User: The target is a GIY-YIG domain-containing protein from the Parcubacteria group, possibly just one domain of it: MYFVYIIRCSDDTLYTGITTDVERRFNEHKNGKGGHYTKSRKAVELLYTEKSPDRSSALKREAEIKSWSREEKLNLINKEEASKSVSEIGQDNQS

The starting binder is this nanobody: EVQLVESGGGLVQAGGSLRLSCVASGIIIGDHSMAWYRQPPGNERDWVATILSSTTAYADSVKGRFTVSRDNAKNTLYLQMNSLEPEDTATYYCWDRYRRIWGQGTLVTVSS

Computed backbone of the complex, before any changes:
């Protein structure tokens, strides 16, 4: 199982990647161990994840997202958040 | 207790302006990504604007009319809404993505 993810880096840039383990990969990016891009631009937030059935599909989706403008990437992130947050509000806001 | 509390909503005529505030308590909002969403009556919640550390993004429907900003000294997120239209009528919610906390909402009604 592969995941496509988007992280926010310390300079507010957005980085897109793929992994089989989102938590591990995000921690690598936080600690500067995620590759050349995040060595100096450490990850500060995990903004988005989606499942992909295999590596080939994940690579195609990653390339598609990387080709988008910053606004298009944020539209994806925020649209998905609106859907999830409505459901989670029903569970989490009962305190 | 951790809360986000929106204020500044109300009734305004088309073409008018409002400034919404979202005051955080029990947390420091810092440079984490935050956002404004709105829910028109009888419709789904729509994204309005996001602020990352210092950079911003806007939905196409509000671009050029709305401005999101943050004042860390006051622990407050703002939404300046200009040139309001009846289609902007909605309950506006503040969202802290890092902590996954919603505010209670503030109603904005724009009359034609």
């Amino acid at each position: 199982m592969y995941f496509v993810y988007i992280i926010r880096c310390s300079d507010d840039t957005l980085y897109t990647g793929i992994t089989t383990d989102v938590e591990r990969r995000f921690n690598e990016h936080k600690n500067g161990k995620g590759g050349h891009y995040t060595k100096s631009r450490k990850a500060v937030e995990l903004l988005y994840t989606e499942k992909s059935p295999d590596r080939s599909s994940a690579l195609k989706r990653e390339a598609e997202i990387k080709s988008w403008s910053r606004e298009e990437k944020l539209n994806l992130i925020n649209k998905e958040e609106a859907s999830k947050s409505v459901s989670e509000i029903g569970q989490d806001n009962q305190s | 207790e951790v809360q986000l509390v929106e204020s500044g909503g109300g009734l305004v005529q088309a073409g008018g302006s409002l400034r919404l505030s979202c005051v955080a308590s029990g947390i420091i909002i810092g440079d984490h990504s935050m956002a404004w969403y709105r829910q028109p009556p009888g419709n789904e919640r729509d994204w309005v604007a996001t602020i990352l550390s210092s950079t911003t993004a806007y939905a196409d429907s509000v671009k050029g009319r709305f401005t999101v900003s943050r004042d860390n000294a006051k622990n407050t997120l703002y939404l300046q809404m200009n040139s309001l239209e009846p289609e902007d009528t909605a309950t506006y919610y503040c969202w802290d993505r890092y902590r996954r906390i919603w505010g209670q909402g503030t109603l904005v009604t724009v009359s034609s």

How does it sit on the target?

Reply: The predictions give it no reliable placement. Every structure and outcome here is computed, so none reflects a measured affinity. Residues are numbered sequentially along each chain, without an antibody numbering scheme.

User: Take D31N in CDR1 with Y98E in CDR3. Neither old residue has dependable contacts. Is this mutant affinity-enhancing, affinity-reducing or neutral?

Reply: Neutral, as predicted. Removing one negative charge and adding another leaves the binder unplaced, and the start remains the running best.

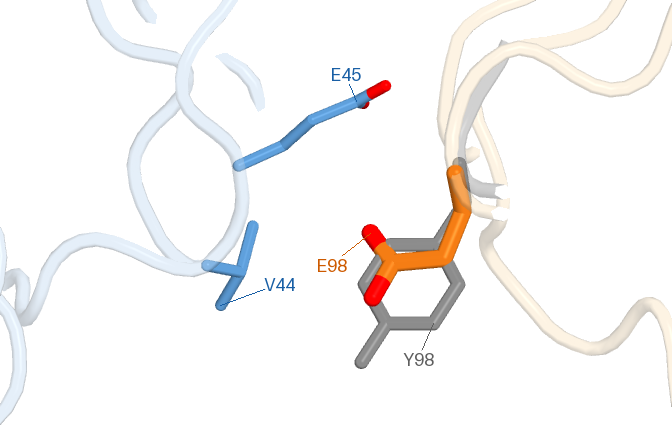
Y98E near target V44 and E45, with the old side chain gray, the new one orange and target residues blue. Only one of the repeated predictions is pictured each time, with dashes for its possible hydrogen bonds; a bond that most other predictions lack is treated as absent in the text.

User: Rank W95T, in CDR3, against the running best. W95 has no established partner.

Reply: They look equivalent in predicted binding. Trading the large ring for a small polar group yields no clear pose, and the mutation is dropped.

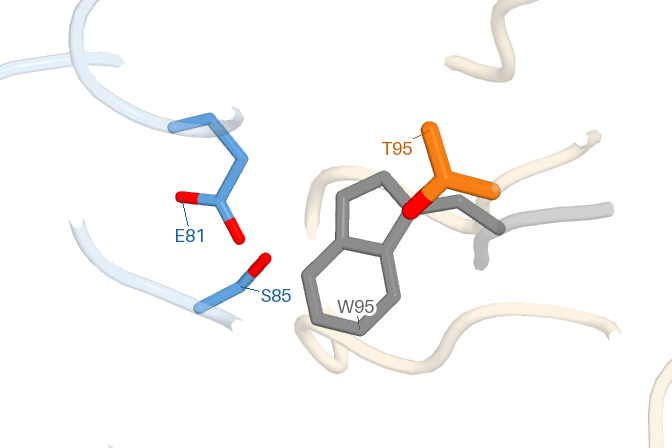
W95T with target E81 and S85.

User: L52G in CDR2 and R97V in CDR3, both without known contacts: good idea or bad for binding?

Reply: Bad; predicted binding drops. The mutant has no settled pose to explain why, so the start stays.

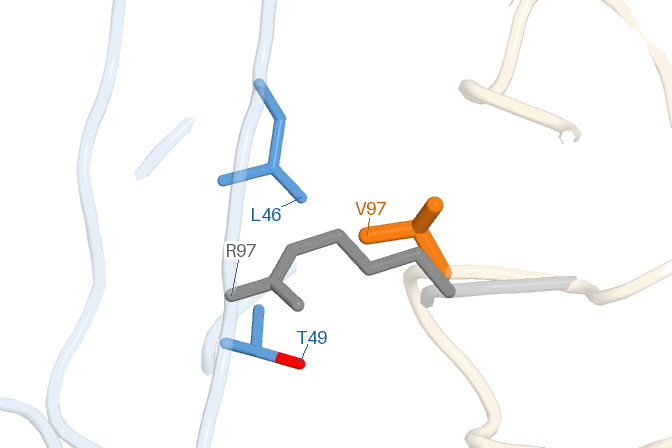
R97V with target L46 and T49, the old binder laid onto the new pose.

User: How would you classify S33K in CDR1 with L52R in CDR2, again with no contacts to go on?

Reply: Affinity-reducing, by prediction. With two extra positive charges, the placement is still uncertain, and neither mutation is kept.

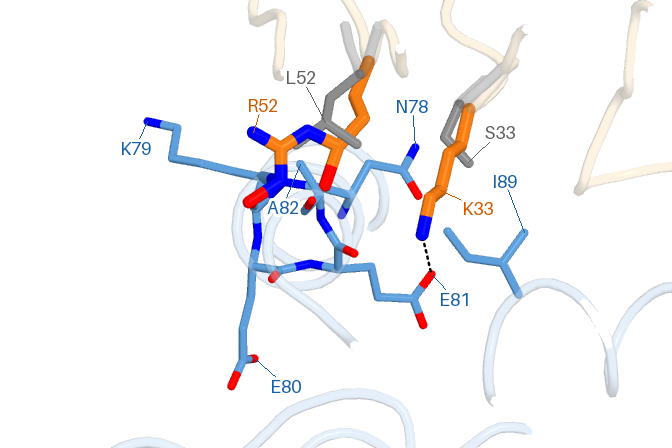
L52R and S33K with target N78, K79, E80, E81, A82 and I89, the old binder laid onto the new pose.

User: Next is T55E in CDR2 with R97N in CDR3, where neither old residue has a defined partner. Which binds more strongly, mutant or running best?

Reply: The mutant appears stronger in the predictions, and both mutations carry forward. A credible pose emerges. Binder E55 lies against target R70 and forms a salt bridge with it. Binder N97 hydrogen-bonds to target E45 and the backbone of L46, on a strand. Charge pairing and a short amide suited to the strand may both help, but their effects can't be separated.

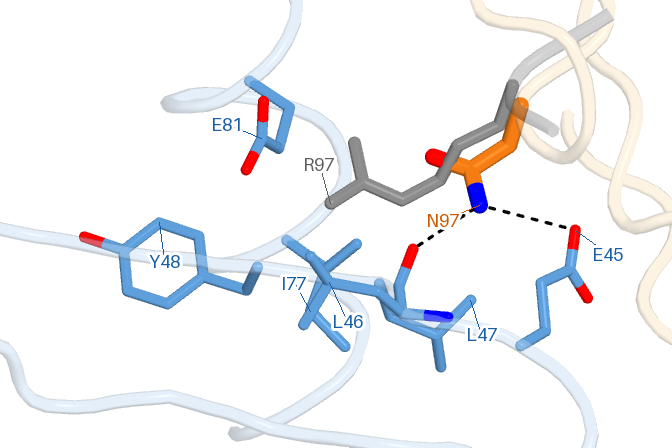
R97N with target E45, L46, L47, Y48, I77 and E81.

User: Binder S33 now hydrogen-bonds to target E45, with both a side-chain and a backbone bond. Is S33R a good idea?

Reply: Yes, predicted affinity rises, making this the running best. R33 keeps the backbone bond, rests on target L47 and I77, and hydrogen-bonds to N78. Binder H32 also settles against target E45. Serine's other bond goes, as do the backbone bonds from binder D31 to target R8 and binder Y98 to target E45, and binder E55's packing on R70. Arginine probably compensates through reach: its long stem covers hydrophobic residues while its tip finds a polar partner.

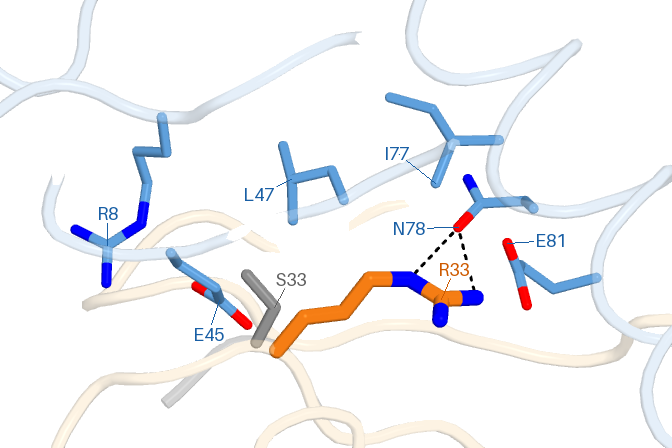
S33R with target R8, E45, L47, I77, N78 and E81.

User: In CDR2, L52 sits against target R8 and L47, while A57 grazes N78. How does L52I with A57N classify?

Reply: It is predicted to enhance affinity, and both are kept. I52 meets the same two residues, and N57 only brushes target L74 and N78. Isoleucine's branching might fit better, but such similar contacts don't really explain the gain.

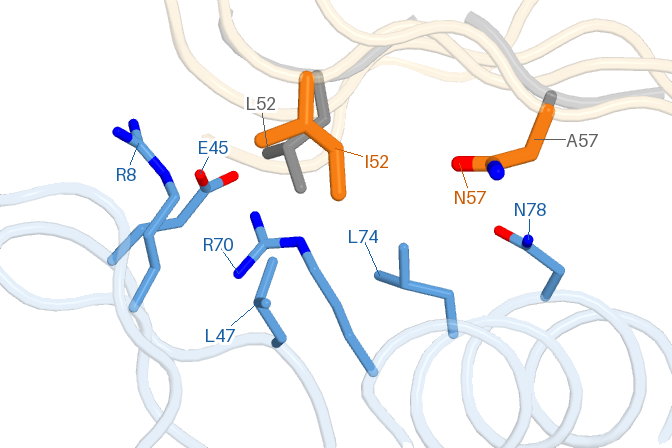
L52I and A57N with target R8, E45, L47, R70, L74 and N78.

User: Binder D31 has a salt bridge and, once again, a backbone hydrogen bond with target R8, but lies near the like-charged D12. N57 skims target L74 and N78. Rank D31T with N57T.

Reply: Neither design leads in predicted binding, so the running best stands. T31 keeps the backbone bond and swaps the salt bridge for a hydrogen bond. T57 stays peripheral, and binder T50 stops packing on target N78. Relief from D12's repulsion may offset the lost charge pair.

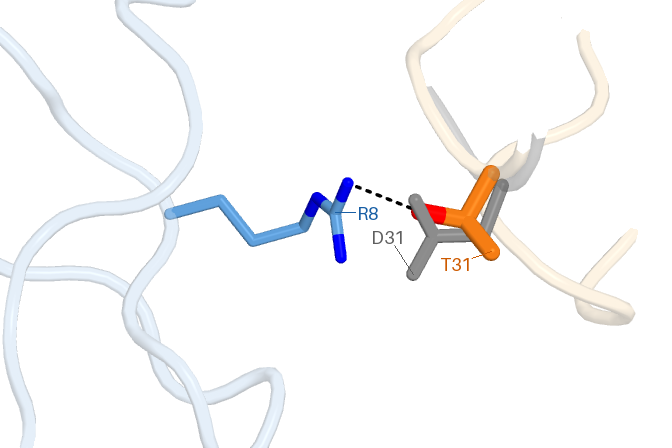
D31T with target R8.

User: I101, in CDR3, has no lasting target contact. Is I101V good or bad?

Reply: Neither, really; predicted binding holds steady. Valine makes no lasting contact either, so the missing methyl group presumably matters little. I101 stays.

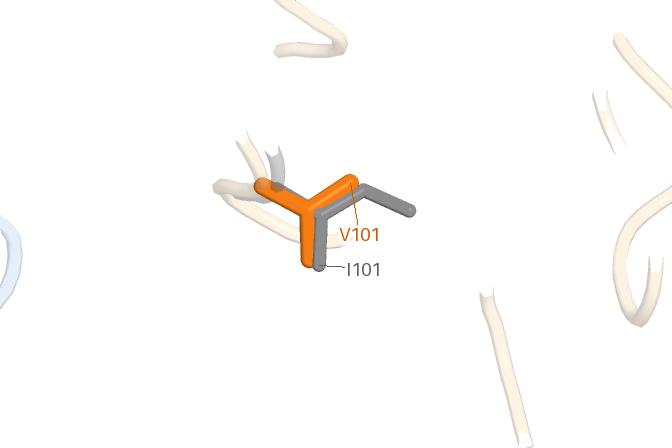
I101V, with no target residue close enough to be drawn.

User: S53, in CDR2, only just reaches target D12. What class is S53F?

Reply: Affinity-reducing in the predictions, so it is discarded. F53 presses against D12. A hydrophobic ring probably shields that carboxylate from water without offering a hydrogen bond in return, so the added contact is a poor match.

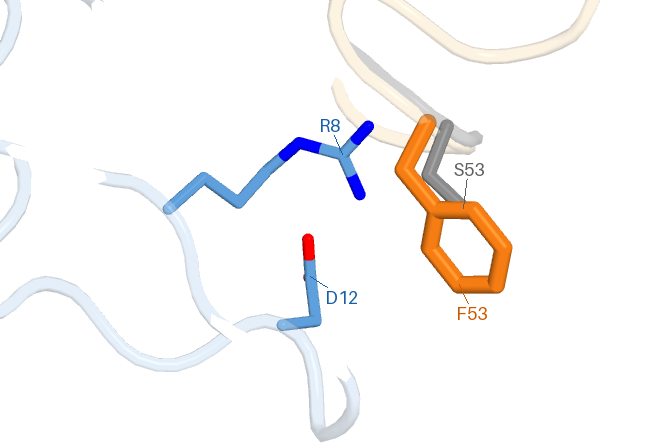
S53F with target R8 and D12.

User: Now H32Y, Y98K and R100Y together. H32 rests on target E45, Y98 has no stable contact, and R100 lightly touches target L46, E81 and Q94. Which design binds more strongly?

Reply: The mutant is predicted to, and all three join the running best. Y32 still rests on E45 and K98 finds no steady partner, but Y100 lies across target V86, S87 and G90, where a helix gives way to a loop.

The pose shifts, changing the framework contacts. Binder Y37 and R45 now pack on target E80, and Y37 hydrogen-bonds to S83. Packing of Y37 on target A82, and of binder T50 on N78, is lost. A flat ring plausibly suits the small residues that Y100 covers, though no single mutation can take the credit.

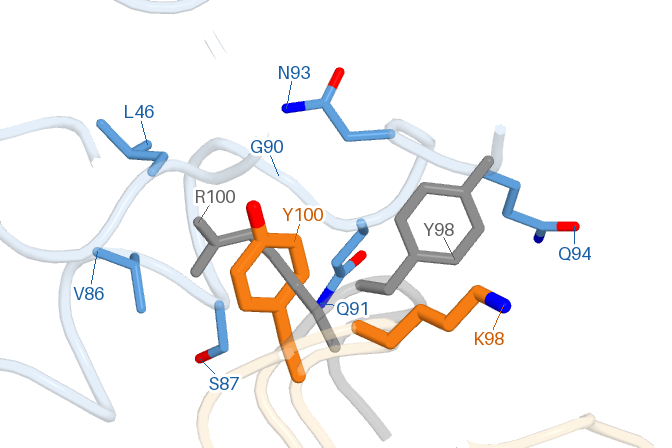
R100Y and Y98K with target L46, V86, S87, G90, Q91, N93 and Q94.

User: Binder R33 contacts target E45, L47, I77 and N78, while R99 in CDR3 just brushes Q94. Is R33Y with R99N a good idea?

Reply: No, predicted binding drops sharply, and both are rejected. Y33 keeps the E45 backbone bond and the L47 and I77 packing, but trades the N78 hydrogen bond for packing and a bond with target K84. N99 has no steady partner. The pose moves: binder T50 and I52 gain packing on target N78 and L47 respectively, while binder Y37 and R45 lose their packing on E80, and Y37 its bond to S83. That weakened framework grip may account for the drop.

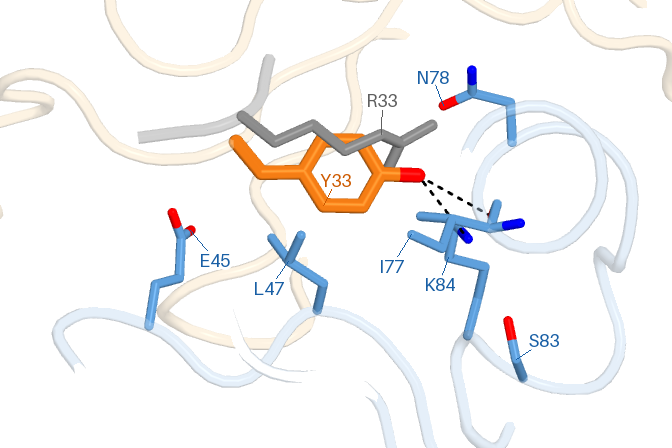
R33Y with target E45, L47, I77, N78, S83 and K84.

User: Binder Y32 leans on target E45, and N97 hydrogen-bonds to E45 and the L46 backbone. Classify Y32T with N97F.

Reply: Strongly affinity-reducing, by prediction, so nothing carries forward. The pose is no longer trustworthy. Phenylalanine's side chain cannot make asparagine's hydrogen bonds and threonine offers less packing surface, so either could be responsible.

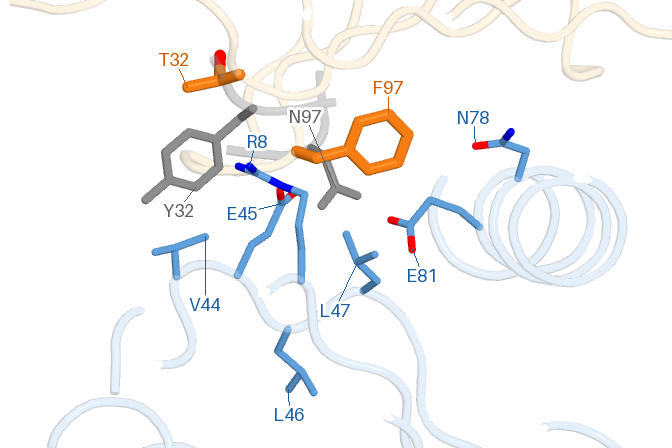
N97F and Y32T with target R8, V44, E45, L46, L47, N78 and E81.

User: Rank N97F with R99N instead. That replaces the same strand-binding asparagine and the arginine grazing target Q94.

Reply: The running best is predicted to bind far more strongly, and it stays. Again no reliable pose forms, even with Y32 present. This points toward N97F, although R99N also appears in another much weaker mutant.

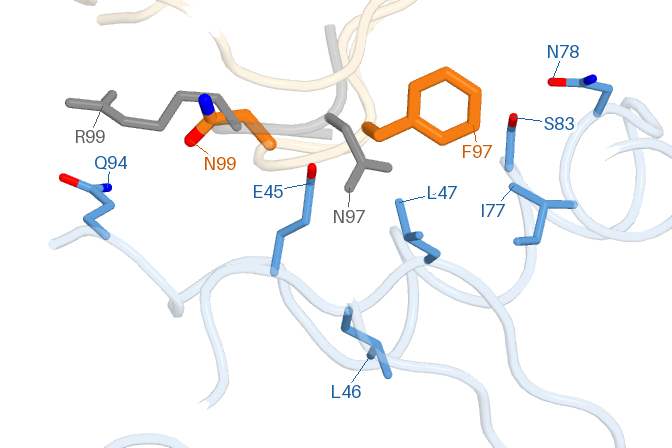
N97F and R99N with target E45, L46, L47, I77, N78, S83 and Q94, the mutant laid onto the earlier design's pose.

User: What about R33Y with K98V? R33 spans target E45, L47, I77 and N78, and K98 holds nothing steadily. Good or bad?

Reply: Bad; predicted binding falls steeply, and the mutant is set aside. It has no dependable placement. Since both R33Y mutants fare so poorly, a rigid ring may be unable to replace arginine's flexible reach, but that mutation is never tried alone.

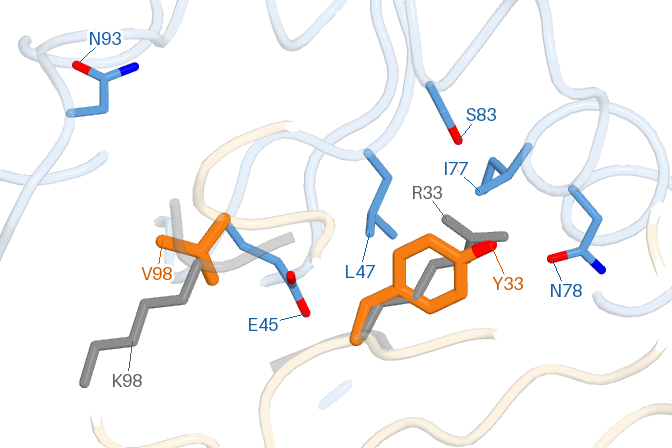
R33Y and K98V with target E45, L47, I77, N78, S83 and N93, the mutant laid onto the earlier design's pose.

User: Classify D31T, K98R and Y100F together. D31 pairs with target R8, K98 lacks a steady partner, and Y100 covers target V86, S87 and G90.

Reply: Affinity-reducing, as computed, so none is kept. T31 again hydrogen-bonds to R8, and R98 grazes target N93 and S95. F100 keeps V86 but otherwise moves to target I89 and Q91. The framework again loses its packing on target E80 and its bond to S83. Tyrosine's hydroxyl may help position the ring, though the other mutations could contribute.

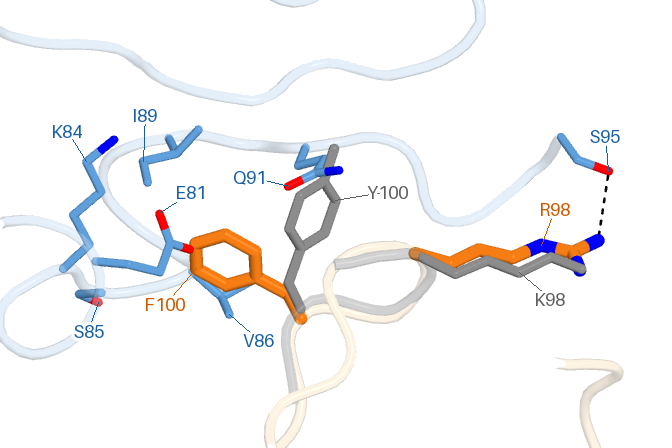
Y100F and K98R with target E81, K84, S85, V86, I89, Q91 and S95.

User: Which design is best overall?

Reply: The one carrying H32Y, S33R, L52I, T55E, A57N, R97N, Y98K and R100Y. It has a confidently modelled interface and far better predicted binding than the start.

Its sequence is: EVQLVESGGGLVQAGGSLRLSCVASGIIIGDYRMAWYRQPPGNERDWVATIISSETNYADSVKGRFTVSRDNAKNTLYLQMNSLEPEDTATYYCWDNKRYIWGQGTLVTVSS

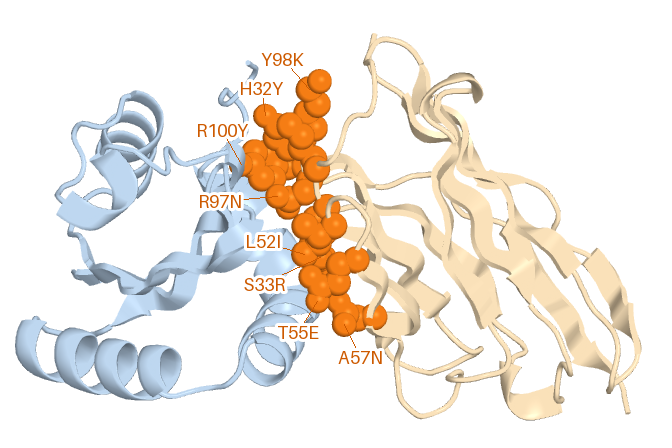
The whole final complex, with the target pale blue, the binder pale orange and side chains that differ from the start as orange spheres.

User: So what does this target want from a binder?

Reply: Along the target's strands, the predictions favor a short amide at binder position 97, bonding to E45 and the L46 backbone, and a long arginine at 33, crossing L47 and I77 to reach N78. Binder Y32 packs on target E45 and I52 on target R8, where either aspartate or threonine at 31 seems acceptable.

On the helices, they favor an acid at binder 55 facing target R70 and a tyrosine at 100 over V86 and S87, with binder W95 against S83 and V86. Binder T50 and framework W47 and Y37 meet target N78. Framework Y37, R45 and W102 surround target E80, with R45 forming a salt bridge, and Y37 also bonds to S83.

The predictions argue against phenylalanine at 53, beside target D12, and against changes that loosen the framework's hold on E80 and S83. Aromatic replacements at 33 and 97 also look best avoided, though that evidence comes only from combined mutations.